# An antibody Fv against a Pseudoalteromonas glutaredoxin domain

The binder covers a patch of loops and helices on a glutaredoxin domain-containing protein from Pseudoalteromonas, where aromatic and aliphatic side chains lie among glutamates. All structures and binding outcomes here are computed predictions, not measurements.

Target sequence: MNIIKYLALFVVTLGLGWFGGTYGLQAVQNIFASQQIEKGDYALYGINEQTQVKLYTTQWCPFCKKATEYLVSRKIEFIKVDIEKNPEALKEFEALGGEVLPIILVSDGLIRGFNEAALESQLKSKNLL

Starting Fv: VH: QVQLQESGPGLVKPSQTLSLTCSFSGFSISDSNLIVGWIRQPSGKGLEWLAYIWPDDIETYNPSLKSRLTISKDTSKNQVSLKITSVTAADTAVYFCARGKLRFAAYWGQGTLVTVSS VL: DIQMTQSTSSLSASVGDRVTITCRASQRIDNLLAWYQQKPGKAVKLLIYYASRLQSGVPSRFSGSGSGTDYTLTISSLQQEDFATYFCQQAYTNTYTFGQGTKLEIK

Backbone model:
């Protein structure tokens, strides 16, 4: 019985399982994340070369706080607007089909809620992260 | 299309626990950035807010009823439930589930009547 | 708790009338107010949020106004389907409270 052959097969099988599981999960996460990003032209909402990230919030919104903390911790430059204190921001939120908070604009992408995988994917694709 | 469907026992005896379930379709509560919860209306009377589950699963309750209320969600079934302990005739009402738009109850179920009677 | 008062419990009106329903809060609520419509056997419908913003799918004959403690719902030309009970609700606190309701009846 060739014990070295069975040990090598076991190690390769574990490696393929770990590698396939890791890349498979990441590929599924990337596909799902891209389906949660609404592509469009958001220049009318203030997106331009100097302002690539805009966050629509309220003071009471827990996921708005989490999104802010995520962007700050990653040193992402962004504009944050409060839809309850800024009537123009409320109109923008409504025009974007706002039902949930936050709405996050990143370049040509709109993300509804704090979807961290979608936000990270869009930031990376635009070389902002 | 967003739809909400209440399910309840119809009749409950005094001192028992009232259990209600709301089933959602057209959106998922598992990734919810939405408020969901319960409002009731006694016959011929006004609306009374009971409880919400917020994003982050923070629970808020009507303070006058808080000791008797428990709200919970089951993400695998896309459902929210409410329990009211130690019921009395004062708990006889139509019970509505609701989903928020921001802080406002934008989508409501049709309601389910619960009668507390011996 | 913030108390919401609808001083009129019932109004009679005819199709085509302009109807105003009022709501008063026990403290300032910074326009964090909603209006709802309830008909028997139907789901409750959000009409107005943030005191003056019209919910999608609500006819433009409905409008909301007011500030501070005093708010109104206006129906500019009453239709047959508008006979219902109308509730205001504050959303200023996380302990939401409703007005008692105003029933709009056929004259």
């Amino acid at each position: 019985m060739n014990i070295i052959k069975y040990l090598a097969l076991f190690v390769v099988t574990l490696g393929l399982g770990w590698f396939g599981g890791t890349y498979g999960l990441q590929a599924v996460q990337n596909i799902f994340a891209s389906q949660q990003i609404e592509k469009g032209d958001y220049a009318l909402y203030g997106i331009n070369e100097q302002t690539q990230v805009k966050l629509y919030t309220t003071q009471w919104c827990p996921f708005c706080k989490k999104a802010t903390e995520y962007l700050v911790s990653r040193k992402i430059e962004f504009i944050k607007v409060d839809i309850e204190k800024n009537p123009e921001a409320l109109k923008e939120f409504e025009a974007l089909g706002g039902e949930v908070l936050p709405i996050i604009l990143v370049s040509d992408g709109l993300i509804r809620g704090f979807n961290e995988a979608a936000l990270e994917s869009q930031l990376k694709s635009k070389n902002l992260l | 299309q967003v739809q909400l469907q209440e399910s309840g026992p119809g009749l409950v005896k005094p001192s028992q626990t009232l259990s209600l379930t709301c089933s959602f379709s057209g959106f998922s509560i598992s990734d919810s950035n939405l408020i969901v919860g319960w409002i009731r209306q006694p016959s011929g009377k006004g609306l009374e807010w009971l409880a919400y589950i917020w994003p982050d699963d923070i629970e808020t309750y009507n303070p006058s009823l808080k000791s008797r209320l428990t709200i919970s969600k089951d993400t695998s079934k896309n459902q929210v439930s409410l329990k009211i302990t130690s019921v009395t005739a004062a708990d006889t009402a139509v019970y509505f589930c609701a989903r928020g738009k921001l802080r406002f109850a934008a989508y409501w179920g049709q309601g389910t009547l619960v009668t507390v009677s011996s | 708790d913030i108390q919401m008062t609808q001083s009129t419990s019932s109004l009679s009106a005819s199709v085509g009338d302009r109807v105003t329903i009022t709501c008063r809060a026990s403290q300032r609520i910074d326009n964090l107010l909603a209006w709802y419509q309830q008909k028997p056997g139907k789901a409750v419908k959000l009409l107005i949020y943030y005191a003056s913003r019209l919910q999608s799918g609500v006819p433009s004959r409905f409008s909301g106004s007011g500030s501070g403690t005093d708010y109104t719902l206006t129906i500019s030309s009453l239709q047959q389907e508008d006979f219902a009970t109308y509730f205001c609700q504050q959303a200023y606190t996380n302990t939401y409270t409703f007005g008692q309701g105003t029933k709009l009846e056929i004259k």

HC and LC mark the binder's heavy and light chains, each numbered sequentially. Every mutant is made from, and compared with, the incumbent, the best design so far.

## HC CDR3, HC CDR2 and the LC framework

The first mutant, R to S at position 103 in HC CDR3, is predicted to weaken binding greatly. HC R103 lies against target W60, and with serine no reliable complex emerges. Serine may be too short to cover the indole ring.

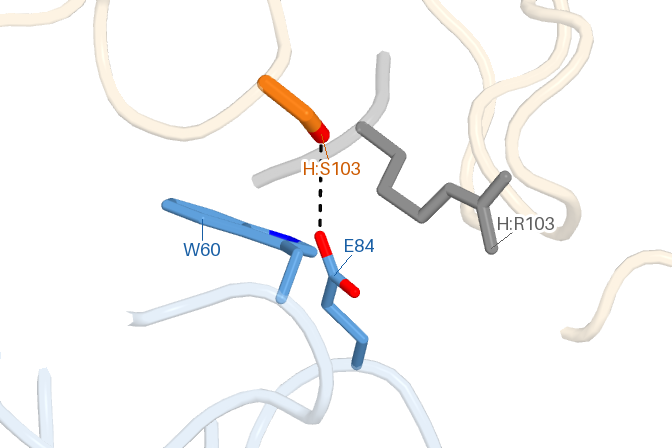
HC R to S at position 103 near target W60 and E84, with the old side chain gray, the new one orange and target residues blue. Throughout, dashed lines are the polar contacts of just the one model drawn; a bond that most other predictions lack is treated as absent in the text.

Replacing R with Y at HC position 103 is also predicted to be very harmful. The binder's placement is again uncertain, so new contacts cannot be read. Bulk alone apparently cannot substitute for arginine against target W60.

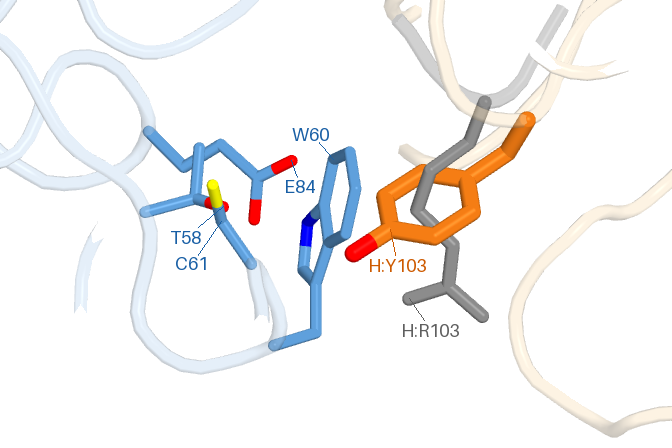
HC R to Y at position 103, laid onto the earlier design's pose, with target T58, W60, C61 and E84.

Pairing D to Y at position 56 in HC CDR2 with Y to E at LC framework position 49 is predicted to impair binding severely. HC D56 rests on target P62, and LC Y49 hydrogen-bonds to target E94. The new glutamate might repel E94, but the mutant has no dependable pose, and neither replacement can be singled out.

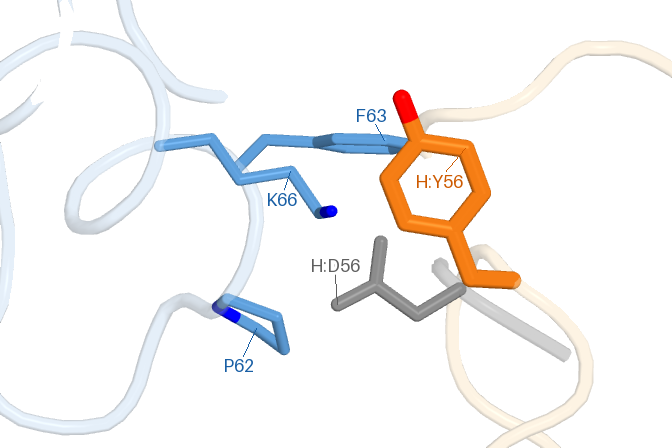
HC D to Y at position 56, with target P62, F63 and K66.

Y to F at position 107 in HC CDR3 is predicted to be harmless, though no gain, so the incumbent stays. Losing the hydroxyl removes a hydrogen bond to target E99, and HC R99 loses its salt bridge to the same glutamate. Both links appear dispensable.

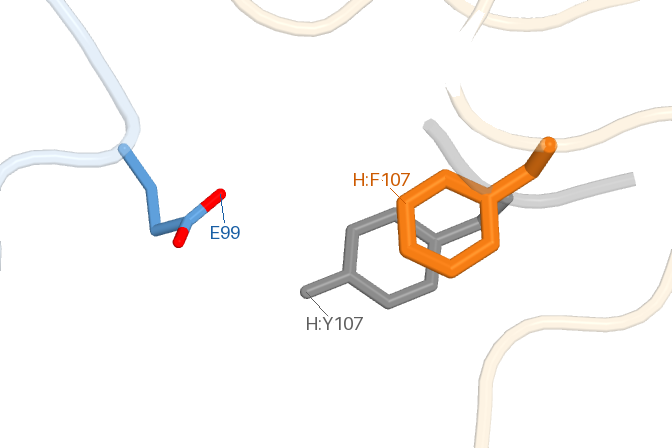
HC Y to F at position 107, beside target E99.

## The CDR1 loops and LC CDR2

D to S at position 31 in HC CDR1 leaves predicted binding about the same and is not kept. Neither side chain makes lasting contact with the target.

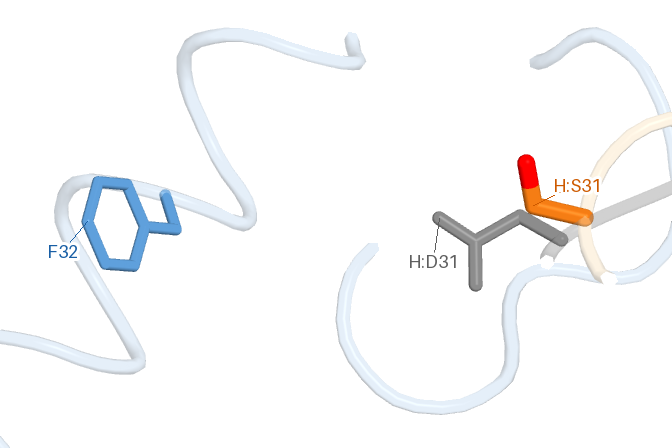
HC D to S at position 31, with target F32.

In LC CDR1, L to I at position 32 is predicted to improve binding, and this mutant becomes the incumbent. Both isomers only graze target E84, while HC Y107 loses its hydrogen bond to target E99. The contacts do not explain the gain.

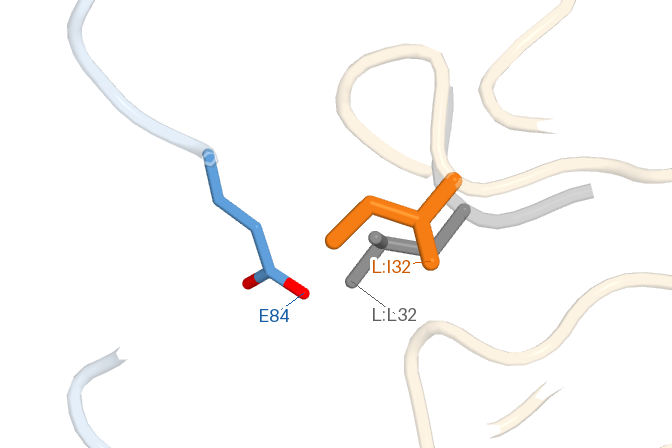
LC L to I at position 32, beside target E84.

Y to R at position 50 in LC CDR2 is predicted to weaken binding sharply. The tyrosine hydrogen-bonds to target E84 and lies against both it and L90; arginine yields no trustworthy pose. A complementary charge seems a poor trade for a ring offering both packing and a hydroxyl.

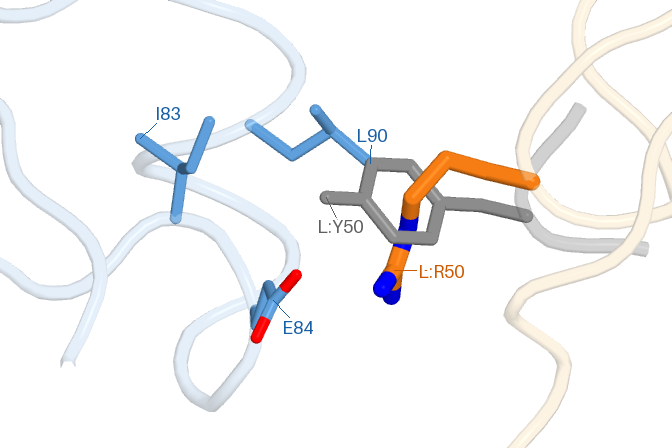
LC Y to R at position 50, with target I83, E84 and L90.

L to N at position 34 in HC CDR1 is predicted to be neutral, and leucine stays. Its packing against target V100 gives way to a light brush with E99 and V100, suggesting that this hydrophobic contact contributes little.

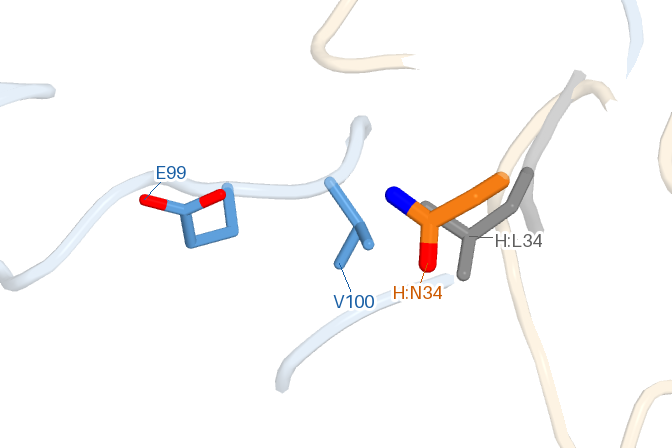
HC L to N at position 34, with target E99 and V100.

## Around target E94, E84 and W60

Y to R at LC position 49 is predicted to be harmful. The hydrogen bond to target E94 becomes a salt bridge, but HC L34, R99 and L102 lose contacts with target V100, E99 and I83, respectively. Accommodating arginine may shift the heavy chain's fit.

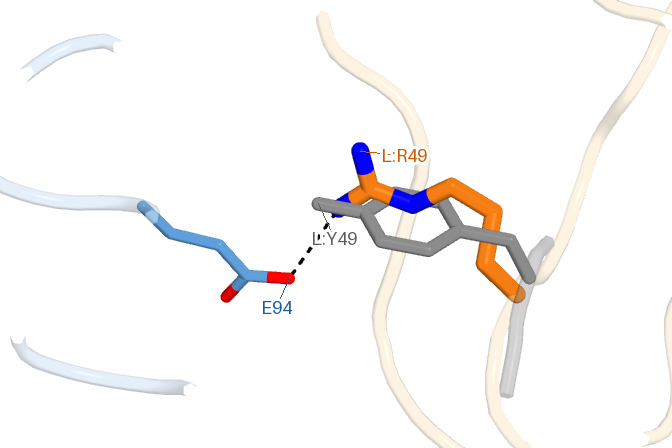
LC Y to R at position 49, beside target E94.

With R to M at HC position 103, binding is predicted to weaken greatly. Methionine still lies against target W60 but cannot form the salt bridge that arginine makes with target E84 in this incumbent. At target E99, HC K101 loses its salt bridge while HC L102 gains a backbone hydrogen bond. Together with serine and tyrosine, this suggests the site needs both reach and positive charge.

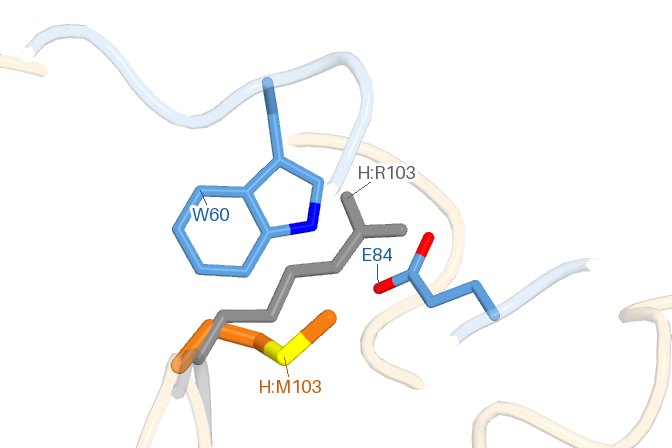
HC R to M at position 103, with target W60 and E84.

## Around target F63

N to Y at position 33 in HC CDR1 is predicted to strengthen binding and is carried forward. Asparagine meets only target F63. Tyrosine also reaches V100, G113 and F114 and hydrogen-bonds to the F114 backbone, so it plausibly buries more nonpolar surface while satisfying a polar group.

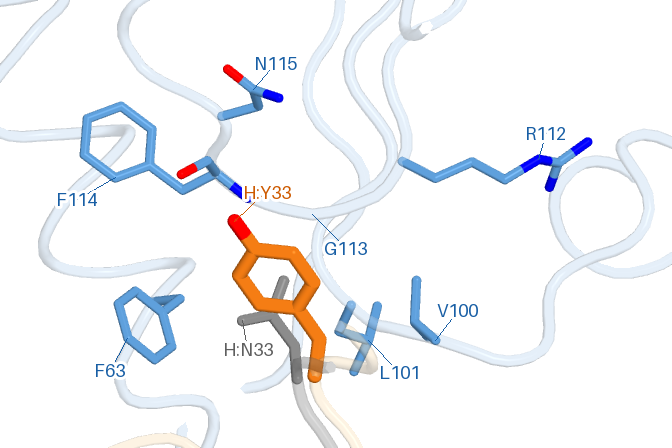
HC N to Y at position 33, with target F63, V100, G113 and F114.

Combining Y to T at HC position 33 with Y to R at LC position 49 is predicted to be very harmful. Threonine keeps target V100 and G113 but loses F63 and F114. Arginine trades tyrosine's hydrogen bond and packing at target E94 for a salt bridge. It was unfavorable alone, and the missing HC ring probably adds to the cost.

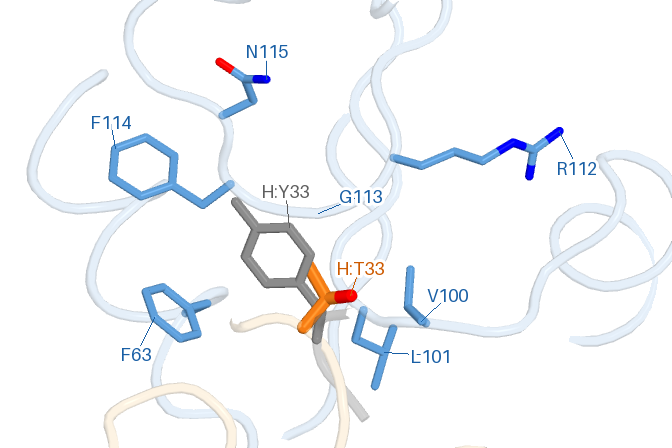
HC Y to T at position 33, with target F63, V100, G113 and F114.

On its own, D to Y at HC position 56 is predicted to impair binding severely. Tyrosine retains contact with target P62 and F63 and adds packing and a hydrogen bond with K66. HC L102 and Y107 gain hydrogen bonds to target E99, while HC K101 loses its salt bridge there. These contacts do not readily explain so large a loss.

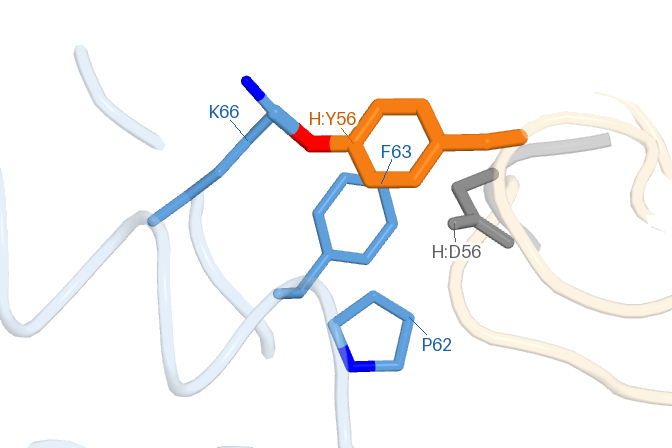
HC D to Y at position 56, near target P62, F63 and K66.

## The helix bearing target L90, F93 and E94

K to F at position 101 in HC CDR3, together with N to D at position 94 in LC CDR3, is predicted to be helpful, and both enter the incumbent. Phenylalanine stays against target E99 and reaches F93, although the E99 salt bridges from HC K101 and R99 disappear. LC position 94 has no persistent contact before or after. Aromatic packing is a plausible cause, but neither replacement is tested alone.

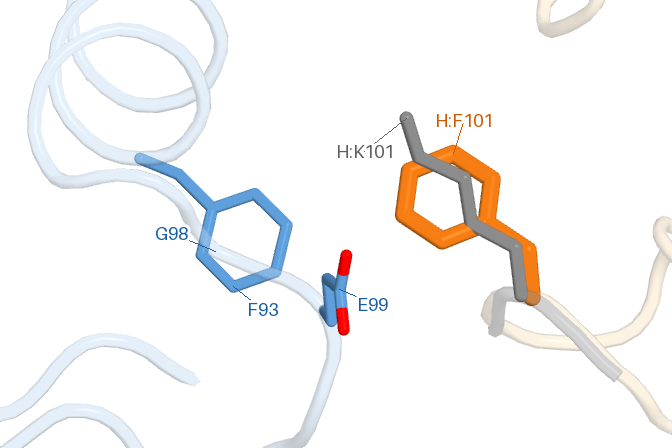
HC K to F at position 101, with target F93, G98 and E99.

A mutant with Y to N at HC position 33 and L to N at HC position 34 is predicted to weaken binding. HC N33 keeps target F63 and V100 but loses G113 and F114. HC N34 exchanges packing on target V100 for a hydrogen bond to the E99 backbone. The earlier single replacements point to the lost tyrosine as the likelier cause.

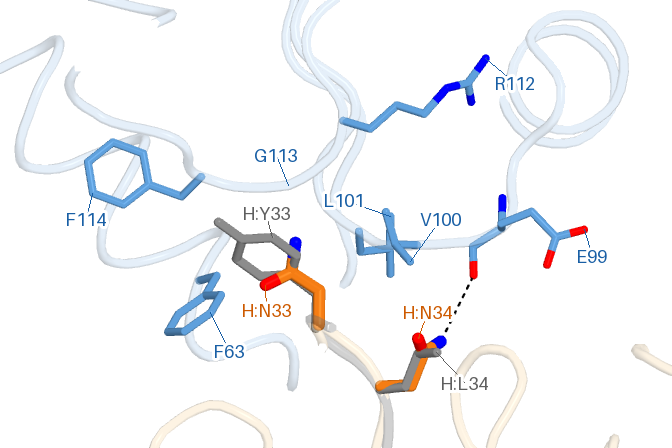
HC Y to N at position 33 and L to N at position 34, with target F63, E99, V100, G113 and F114.

R to T at position 53 in LC CDR2 is predicted to impair binding greatly. Arginine lies along target L90 and forms a salt bridge with E94, whereas threonine scarcely reaches either. HC F101 also loses target F93. Length and charge probably both matter here.

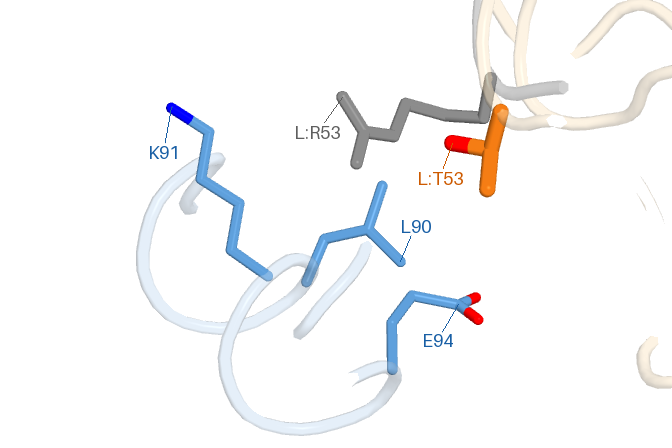
LC R to T at position 53, with target L90, K91 and E94.

## The whole interface

The best design carries N to Y at HC position 33, K to F at HC position 101, L to I at LC position 32 and N to D at LC position 94. It is predicted to bind far better than the start, with a confidently modelled interface.

Final Fv: VH: QVQLQESGPGLVKPSQTLSLTCSFSGFSISDSYLIVGWIRQPSGKGLEWLAYIWPDDIETYNPSLKSRLTISKDTSKNQVSLKITSVTAADTAVYFCARGFLRFAAYWGQGTLVTVSS VL: DIQMTQSTSSLSASVGDRVTITCRASQRIDNILAWYQQKPGKAVKLLIYYASRLQSGVPSRFSGSGSGTDYTLTISSLQQEDFATYFCQQAYTDTYTFGQGTKLEIK

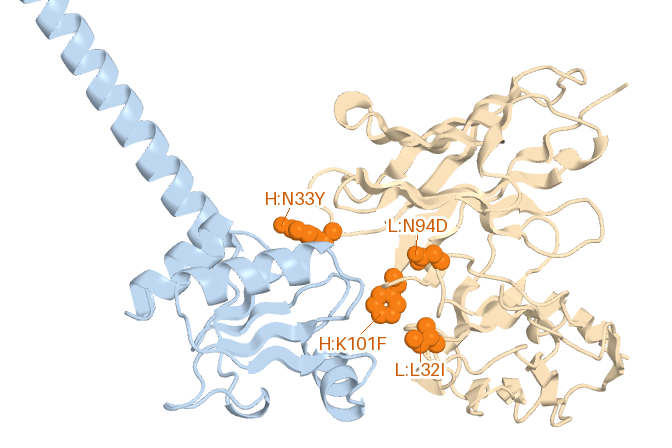
The final complex, with the target pale blue, the binder pale orange and side chains that differ from the start as orange spheres.

The predictions favor long, positive side chains at HC 103, against target W60, and LC 53, across target L90 and E94. They favor tyrosine where a ring and a hydrogen bond can work together: HC 33 between target F63 and F114, LC 50 at target E84, and LC 49 at target E94. HC L102, never varied, sits among target W60, I83, F93 and L101, and phenylalanine at HC 101 may usefully extend that hydrophobic contact. Isoleucine is preferred to leucine at LC 32, for unclear reasons.

Polar links to target E99 look expendable. The predictions argue against shortening HC 33 or LC 53, replacing HC R103, placing tyrosine at HC 56, or swapping LC Y49 or Y50 for arginine merely because a target glutamate lies nearby.